Q: The target is a ClbS/DfsB family four-helix bundle protein from a Chloroflexia bacterium, and the binder is a 66-residue minibinder.

Target sequence: MTERNPTTADLVHVIEQERAAWHDLIAEVGEARMEEPGPMGEWTFKDLAAHLTGWRSRSLDRLEAEAGGEPEPAPPWPPELHDDDPINDWIREQNRHRPAGDVLADADATFDRLRRAVEALPEEAVWSPDHFPWTEGAAIGQAIVDRTFFGHFHEEHEPAVRAWLSSVNHPG

Starting binder: SLDDGLTPAEEEESIQAIIRLMKIMSGDYGGKTEEELYRIAKRRLRRWLRFAASENPEKFDWSYDD

Predicted starting complex, target first:
């Protein structure tokens, strides 16, 4: 029985696999469809990208602050927002008038931000379930390699995106 | 049980920690029941434990296939 954690190289590998899959999905959606409703009800693919980026950026702000020796930052949304639905609405509204290209560039940049944060942190900080109080007993490294950082997209949103792509490419 | 060498209490604590981390990192589980979150977290714990037991961790397949 081994007592090892994954290495930083393993984490980087997972991040790059997820980034490659995201790029493939963007290519499959196609630039012309980024602002069409349907992938997630009334949400467009741009709205989905903004949604993922907003939540990922909250976690990345925390990781980057830890890597820089800074206190945990406040969330980017207004402090009166405490529930997911209002926060999701706020994230969508902040991006409503942004060009899809800019929103997608921000989403893509989150992969670089995560890789750099992981590379900047000592492995003890990455793998300790108690190092970051805000993880409430789970290690950040676990969240990356078990895909928790990415799994919300795969489990909650990707099936609807795939169904939508099928319907627009093969209209019946 | 995941048949993983954890006591039932350790397994439960690990599953609940993953659920908390899912909610912290993703922020939108309005479409999932607690039972669904538990099933997801248990699957993620199983993947982690398979990695920890693997003979060739450098070649471990982290692909997401559920």
């Amino acid at each position: 029985m081994t007592e090892r954690n994954p290495t930083t190289a393993d984490l980087v590998h997972v991040i790059e696999q997820e980034r490659a899959a995201w790029h493939d999905l963007i290519a499959e959606v196609g630039e012309a469809r980024m602002e069409e409703p349907g992938p997630m009800g009334e949400w467009t693919f741009k709205d989905l990208a903004a949604h993922l980026t907003g939540w990922r950026s909250r976690s990345l702000d925390r990781l980057e602050a830890e890597a820089g020796g800074e206190p945990e930052p406040a969330p980017p949304w207004p402090p009166e927002l405490h529930d997911d639905d209002p926060i999701n609405d706020w994230i969508r509204e902040q991006n409503r008038h942004r060009p899809a290209g800019d929103v997608l560039a921000d989403a893509d940049a989150t992969f670089d931000r995560l890789r750099r944060a992981v590379e900047a942190l000592p492995e003890e900080a990455v793998w300790s379930p108690d190092h970051f109080p805000w993880t409430e007993g789970a290690a950040i490294g676990q969240a990356i390699v078990d895909r928790t950082f990415f799994g919300h997209f795969h489990e909650e949103h990707e099936p609807a995106v795939r169904a939508w792509l099928s319907s627009v490419n093969h209209p019946g | 049980s995941l048949d993983d060498g954890l006591t039932p209490a350790e397994e439960e604590e690990s599953i609940q920690a993953i659920i908390r981390l899912m909610k912290i990192m993703s922020g939108d589980y309005g479409g999932k029941t607690e039972e669904e979150l538990y099933r997801i977290a248990k699957r993620r714990l199983r993947r982690w434990l398979r990695f920890a037991a693997s003979e060739n961790p450098e070649k471990f397949d982290w692909s997401y296939d559920d």

Where do they meet?

A: Mainly along target residues W134 to E156, which mix nonpolar and charged side chains, and near the target's N-terminus, around P6. Every structure and outcome here is computed, and none is measured. Each mutant is built on and compared with the incumbent, the best design so far.

Q: In the binder, L21 touches target T135, A138, A143 and T148, while Y64 touches target R147 and hydrogen-bonds to E155. Does the L21D/Y64Q mutant still hold on as well as before?

A: Yes, about as well in the prediction, so the incumbent stays. The binder shifts, with D21 forming a salt bridge to target R147 and Q64 touching target E155. The new charge pair may offset lost nonpolar contact.

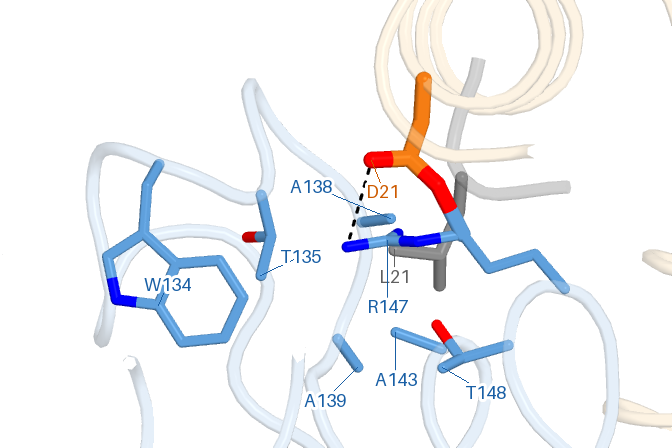
L21D is shown near target T135, A138 and R147, with the old side chain gray, the new one orange and target residues blue. These views use one predicted model apiece and draw its polar contacts as dashes; the text counts only contacts that most of the models share.

Q: Does L21Y, replacing that same leucine, render the binder less effective?

A: Yes, far less effective by prediction. No reliable pose emerges, but the ring may be too bulky for the space leucine fills.

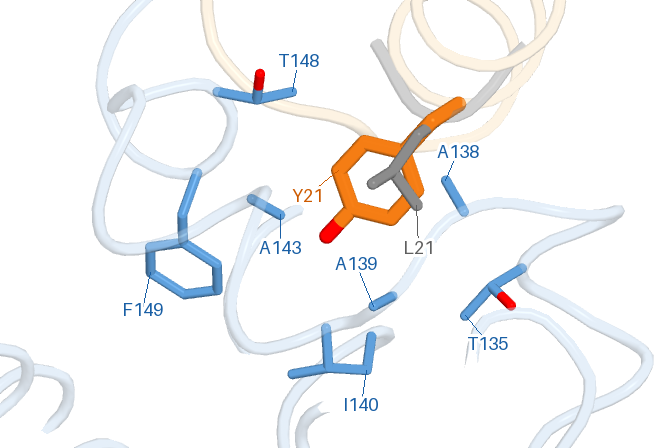
L21Y is laid onto the incumbent's pose near target T135, A143 and T148.

Q: F51, in binder helix 2, rests on target P6. What would you anticipate from F51A?

A: A large predicted decline, with the binder's placement left uncertain. Aromatic rings stack well against proline, and alanine probably cannot supply that surface.

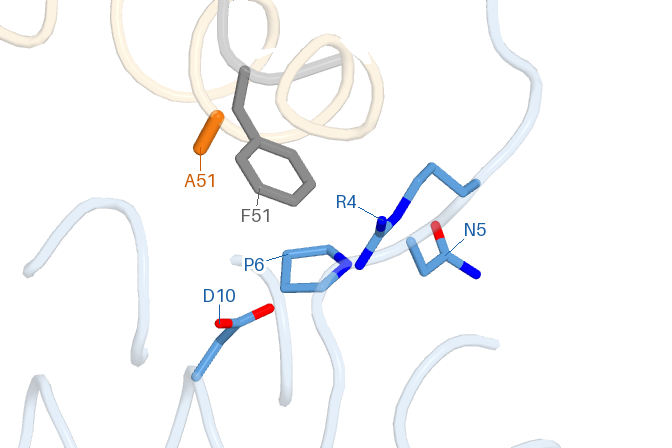
F51A is overlaid on the incumbent's pose beside target R4, P6 and D10.

Q: G31N/F51N replaces that ring along with a binder loop glycine that has no lasting target contact. Does it hold on as well?

A: No, it is predicted to hold far less well, and has no dependable pose. Losing the ring could suffice, as with F51A, though the glycine edit may contribute.

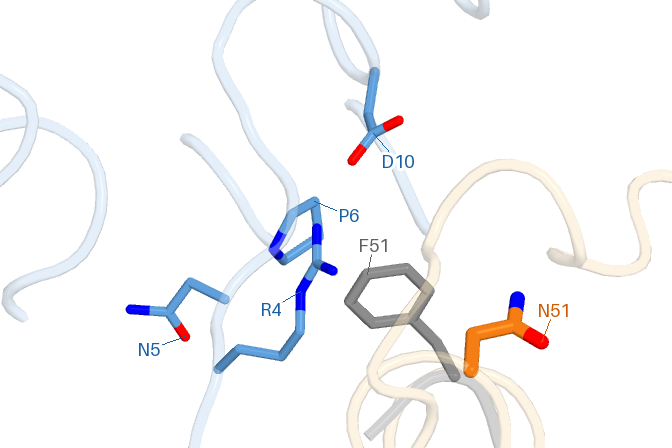
F51N is laid onto the incumbent's pose near target R4, P6 and D10.

Q: In binder helix 1, A17 touches target A138, and R20 makes a salt bridge and a hydrogen bond with target E136. Does A17Y/R20S make binding less effective?

A: Yes, predicted binding is weaker, and the pose is unresolved. Either the lost charge pair or crowding by tyrosine could be responsible.

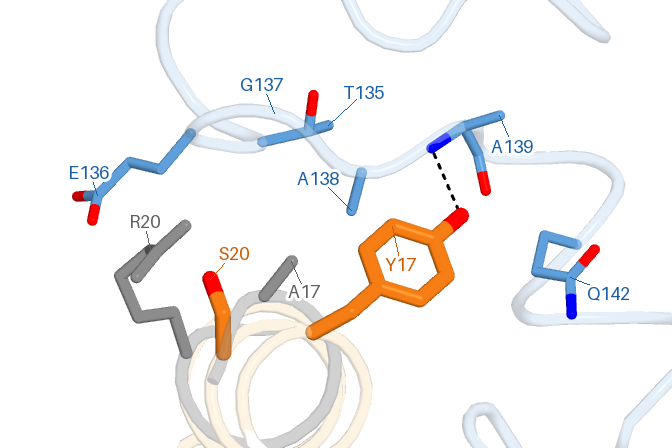
A17Y/R20S is shown with target E136, G137 and A138.

Q: W48, in binder helix 2, lies against target P6, W127, Q142 and V145. What would you expect from W48Y?

A: A predicted improvement, making this the incumbent. Y48 keeps those partners except target W127. The smaller ring may fit this partly polar patch better. Elsewhere, binder G27 gains a backbone hydrogen bond to target N88, and binder D28 no longer sits near the like charge of target D85.

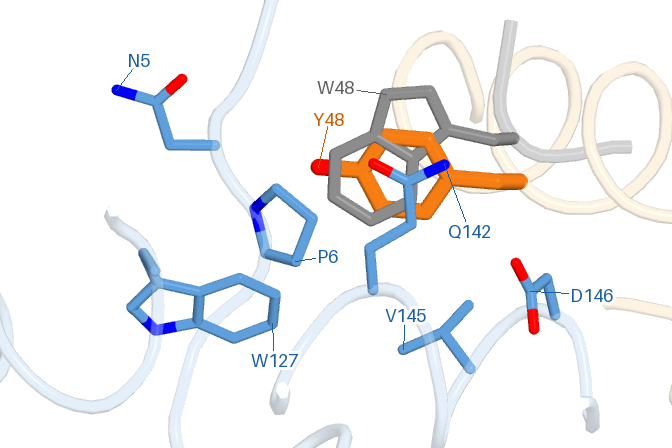
W48Y is shown among target P6, W127, Q142 and V145.

Q: I18, in binder helix 1, only grazes target Q142, D146 and T148. Does the I18S mutant hold on as well?

A: Yes, about as well by prediction, and the edit is not kept. S18 just brushes target T148, suggesting that isoleucine's bulk is dispensable.

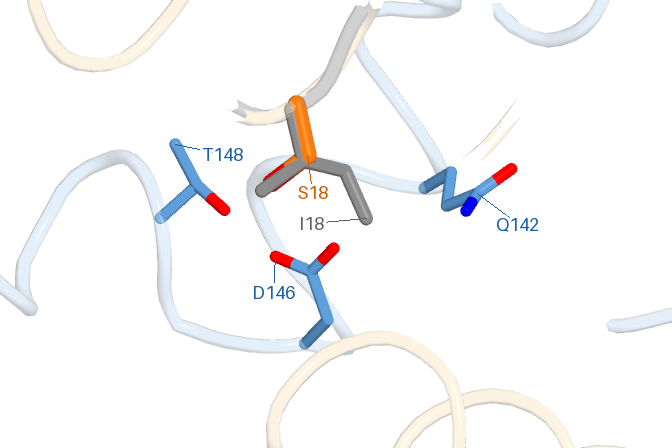
I18S is shown beside target Q142, D146 and T148.

Q: Does I18N, at that same peripheral position, render the binder less effective?

A: Yes, far less effective in the model. N18 grazes target Q142 and D146, while binder L21 trades target T148 for A143, and binder R44 and R47 lose some packing. These contacts do not really explain why asparagine fares so much worse than serine.

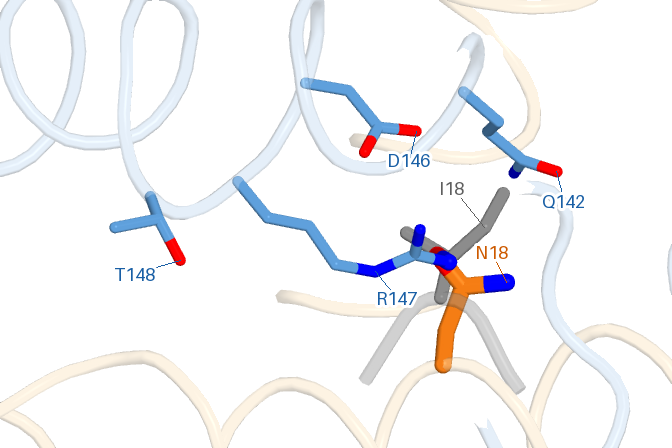
I18N is shown with target Q142, D146, R147 and T148.

Q: R47, in binder helix 2, hydrogen-bonds to the target's V145 backbone and touches its D146 and like-charged R147. What would you anticipate from R47M?

A: A decline in predicted binding. M47 touches only target D146. Removing the repulsion apparently does not repay the loss of arginine's polar interactions.

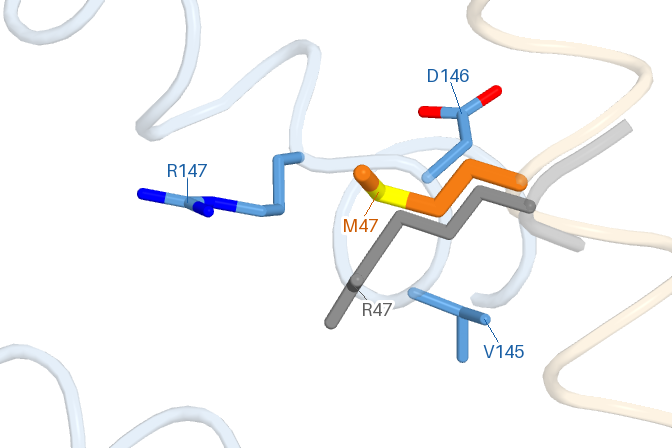
R47M is shown near target V145, D146 and R147.

Q: In the binder's tail, E58 has no regular partner, while W62 contacts target H13, V14, Q17, V145 and R147. Does E58A/W62F preserve the hold?

A: Yes, the computed hold is similar, so the incumbent stands. F62 retains only target V14 and Q17, but the A58 backbone hydrogen-bonds to target H13, perhaps compensating for the bond tryptophan made there.

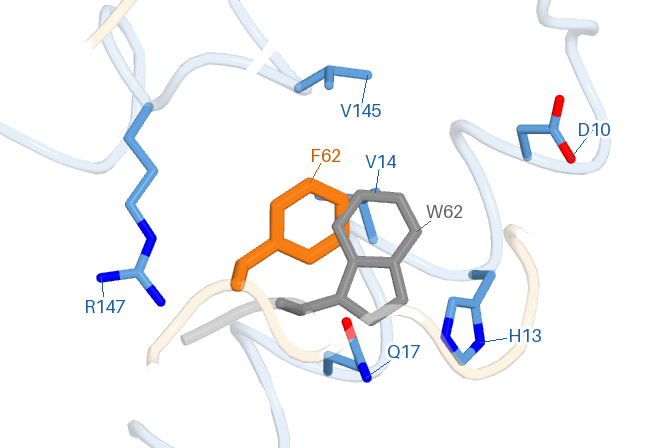
W62F is shown among target H13, V14, Q17 and V145.

Q: M25, in binder helix 1, sits against target W134, A143 and F149. Does M25L make the binder less effective?

A: No, it is predicted to be more effective, and becomes the incumbent, retaining Y48. L25 nestles against target T148 and F149, while binder I24 gains contact with target T135. Leucine is less flexible than methionine and may settle into this nonpolar patch at lower cost.

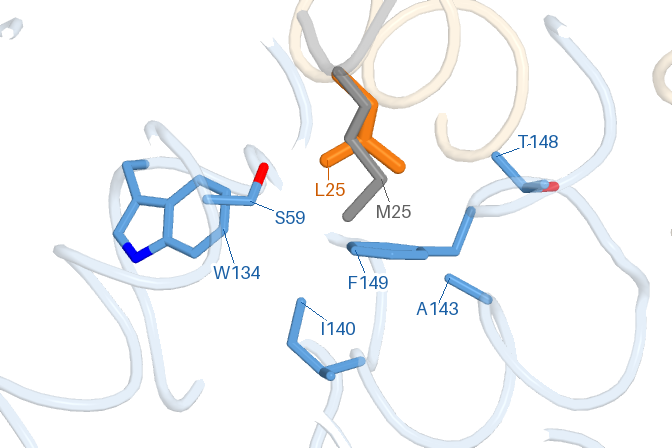
M25L is shown with target W134, A143, T148 and F149.

Q: Binder Y48 touches target P6, Q142 and V145, and binder F51 touches target P6, D10 and V145. What would you expect from Y48V/F51M?

A: A predicted decline. V48 reaches only target D146, and M51 scarcely meets target P6. Losing aromatic cover over the target's P6 and V145 is a likely cause, though the two edits cannot be separated.

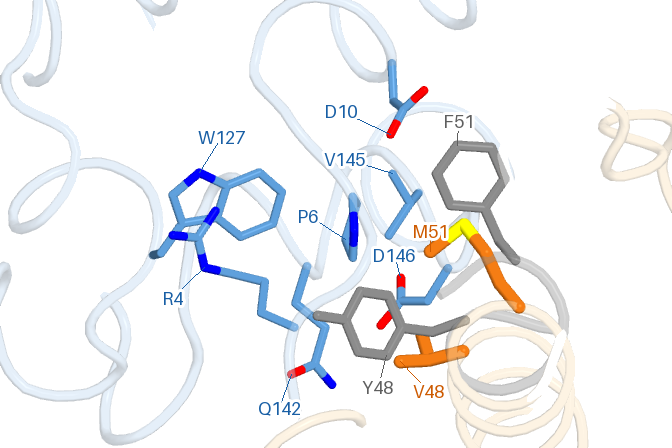
Y48V/F51M is shown near target P6, V145 and D146.

Q: I24, in binder helix 1, leans on target W134, T135 and E136. Does the I24W mutant hold on as well?

A: No, its modelled hold is far weaker. W24 keeps target W134 but exchanges the other two for S59, R62 and I140, and binder I40 loses target E155. The large ring may disturb how the helices sit, despite its new contacts.

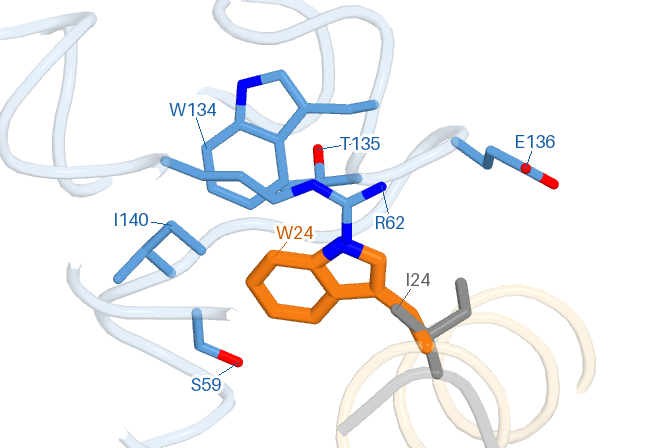
I24W is shown among target S59, R62, W134 and I140.

Q: D4, in the binder's opening loop, has no persistent target contact. Does D4N render binding less effective?

A: No, about equally effective by prediction, and it is not carried forward. N4 also lacks a stable partner, so the charge here probably matters little.

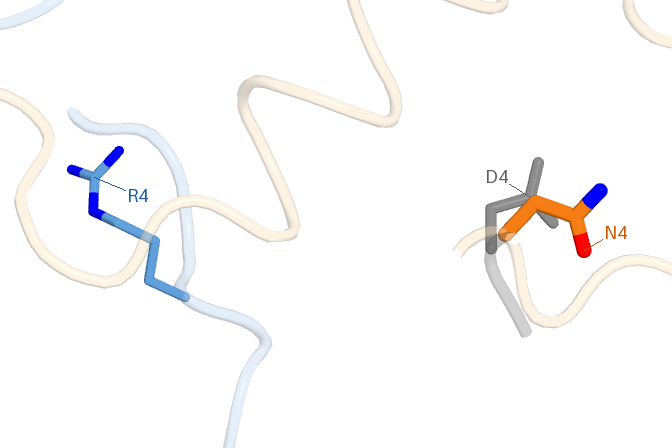
D4N is shown with target R4.

Q: Binder A17 now just brushes target G137 and A138, while binder F51 covers target P6, D10 and V145. What would you anticipate from A17S/F51S?

A: A computed decline. S17 still brushes the same pair, but S51 loses steady contact, the pose shifts, and binder R43 loses its salt bridge to target E155. The missing ring is a plausible cause, although this mutant does not isolate it.

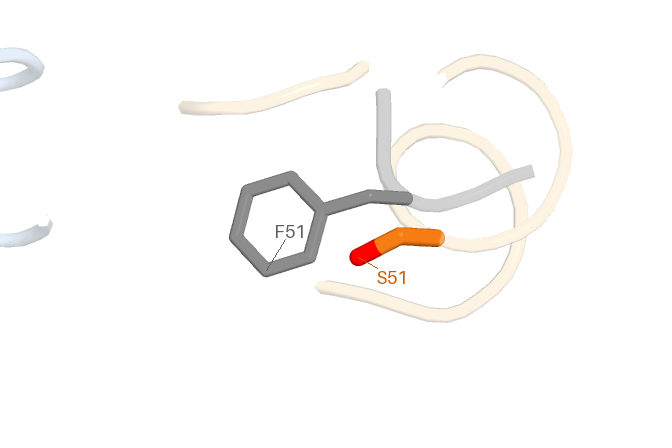
F51S is shown with the incumbent laid onto the new pose and no target residue near enough to draw.

Q: D4E lengthens the binder's unpartnered aspartate. Does that mutant still hold on as well?

A: Yes, about as well in the model, leaving the incumbent in place. E4 finds no lasting partner either, suggesting that extra reach offers little here.

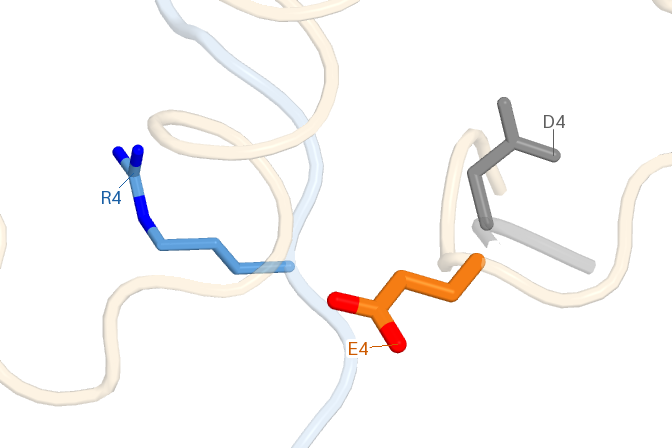
D4E is shown with target R4.

Q: In binder helix 2, R44 touches target D146 and R147 and forms a salt bridge with E155, while binder A52 grazes target R4 and P6. Does R44H/A52R make binding less effective?

A: No, more effective by prediction, and both edits join the incumbent. H44 hydrogen-bonds to the target's D146 backbone and touches its T148. R52 forms a salt bridge with target E3 and hydrogen bonds with target R4 and N5. Either set of polar contacts could account for the gain.

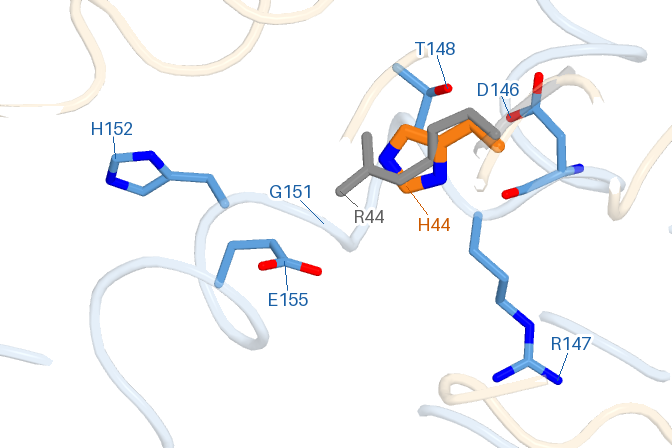
R44H is shown near target D146, R147, T148 and E155.

Q: Binder R20 still pairs with the charge and backbone of target E136. What would you expect from R20Y?

A: A steep predicted decline, with no trustworthy pose. Tyrosine cannot form the salt bridge, which probably helps anchor helix 1.

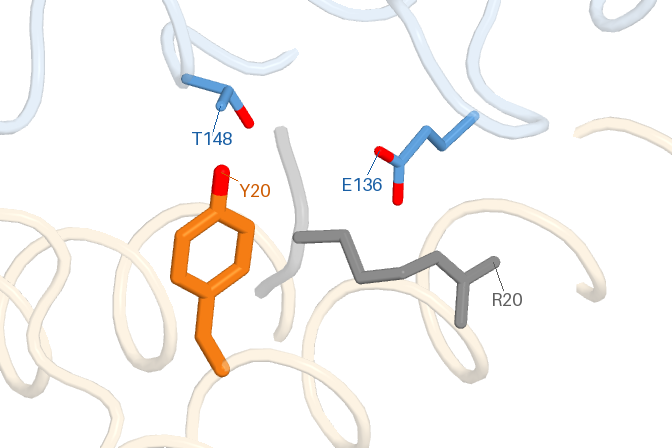
R20Y is overlaid on the incumbent's pose with target E136 and T148.

Q: Binder R52 engages target E3, R4 and N5. Does the R52N mutant hold on as well?

A: Yes, about as well by prediction, so R52 stays. N52 keeps the backbone-to-backbone hydrogen bond with target R4 and touches target P6. The salt bridge to target E3 therefore seems dispensable.

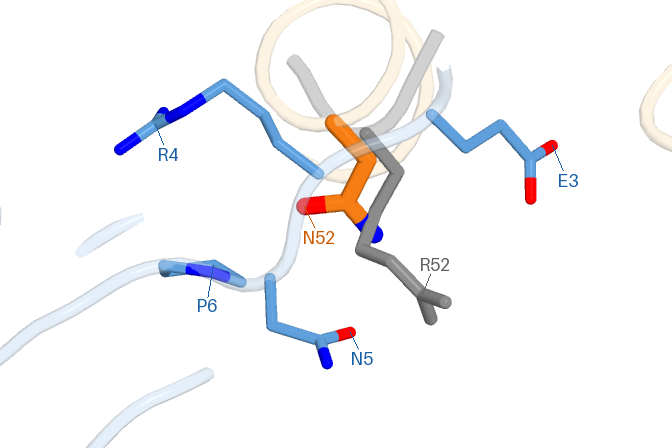
R52N is shown beside target E3, R4, N5 and P6.

Q: Which design ranks highest overall?

A: The one carrying M25L/R44H/W48Y/A52R, whose predicted binding is far better than the start's, with a confidently modelled interface.

Final binder: SLDDGLTPAEEEESIQAIIRLMKILSGDYGGKTEEELYRIAKRHLRRYLRFRASENPEKFDWSYDD

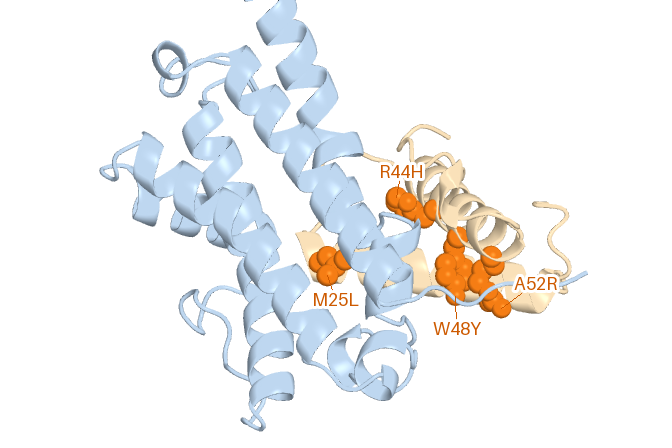
The final complex has the target in pale blue, the binder in pale orange and side chains that differ from the start as orange spheres.

Q: What does this target want from a binder?

A: On binder helix 1, the predictions favor arginine at 20 facing target E136, and medium-sized aliphatic side chains at 21, 24 and 25 against the target's W134, A138 and F149. Leucine beats methionine at 25, and aspartate at 21 is tolerated alongside Y64Q.

On helix 2, they favor tyrosine at 48 and phenylalanine at 51 over target P6 and V145, and arginine at 47 beside target D146. Histidine at 44 is favored in combination with arginine or asparagine at 52. The edits tried at binder positions 4, 58 and 62 make little difference.

The predictions argue against tyrosine at binder position 20 or 21, tryptophan at 24, asparagine at 18, methionine at 47, and giving up the ring at 51.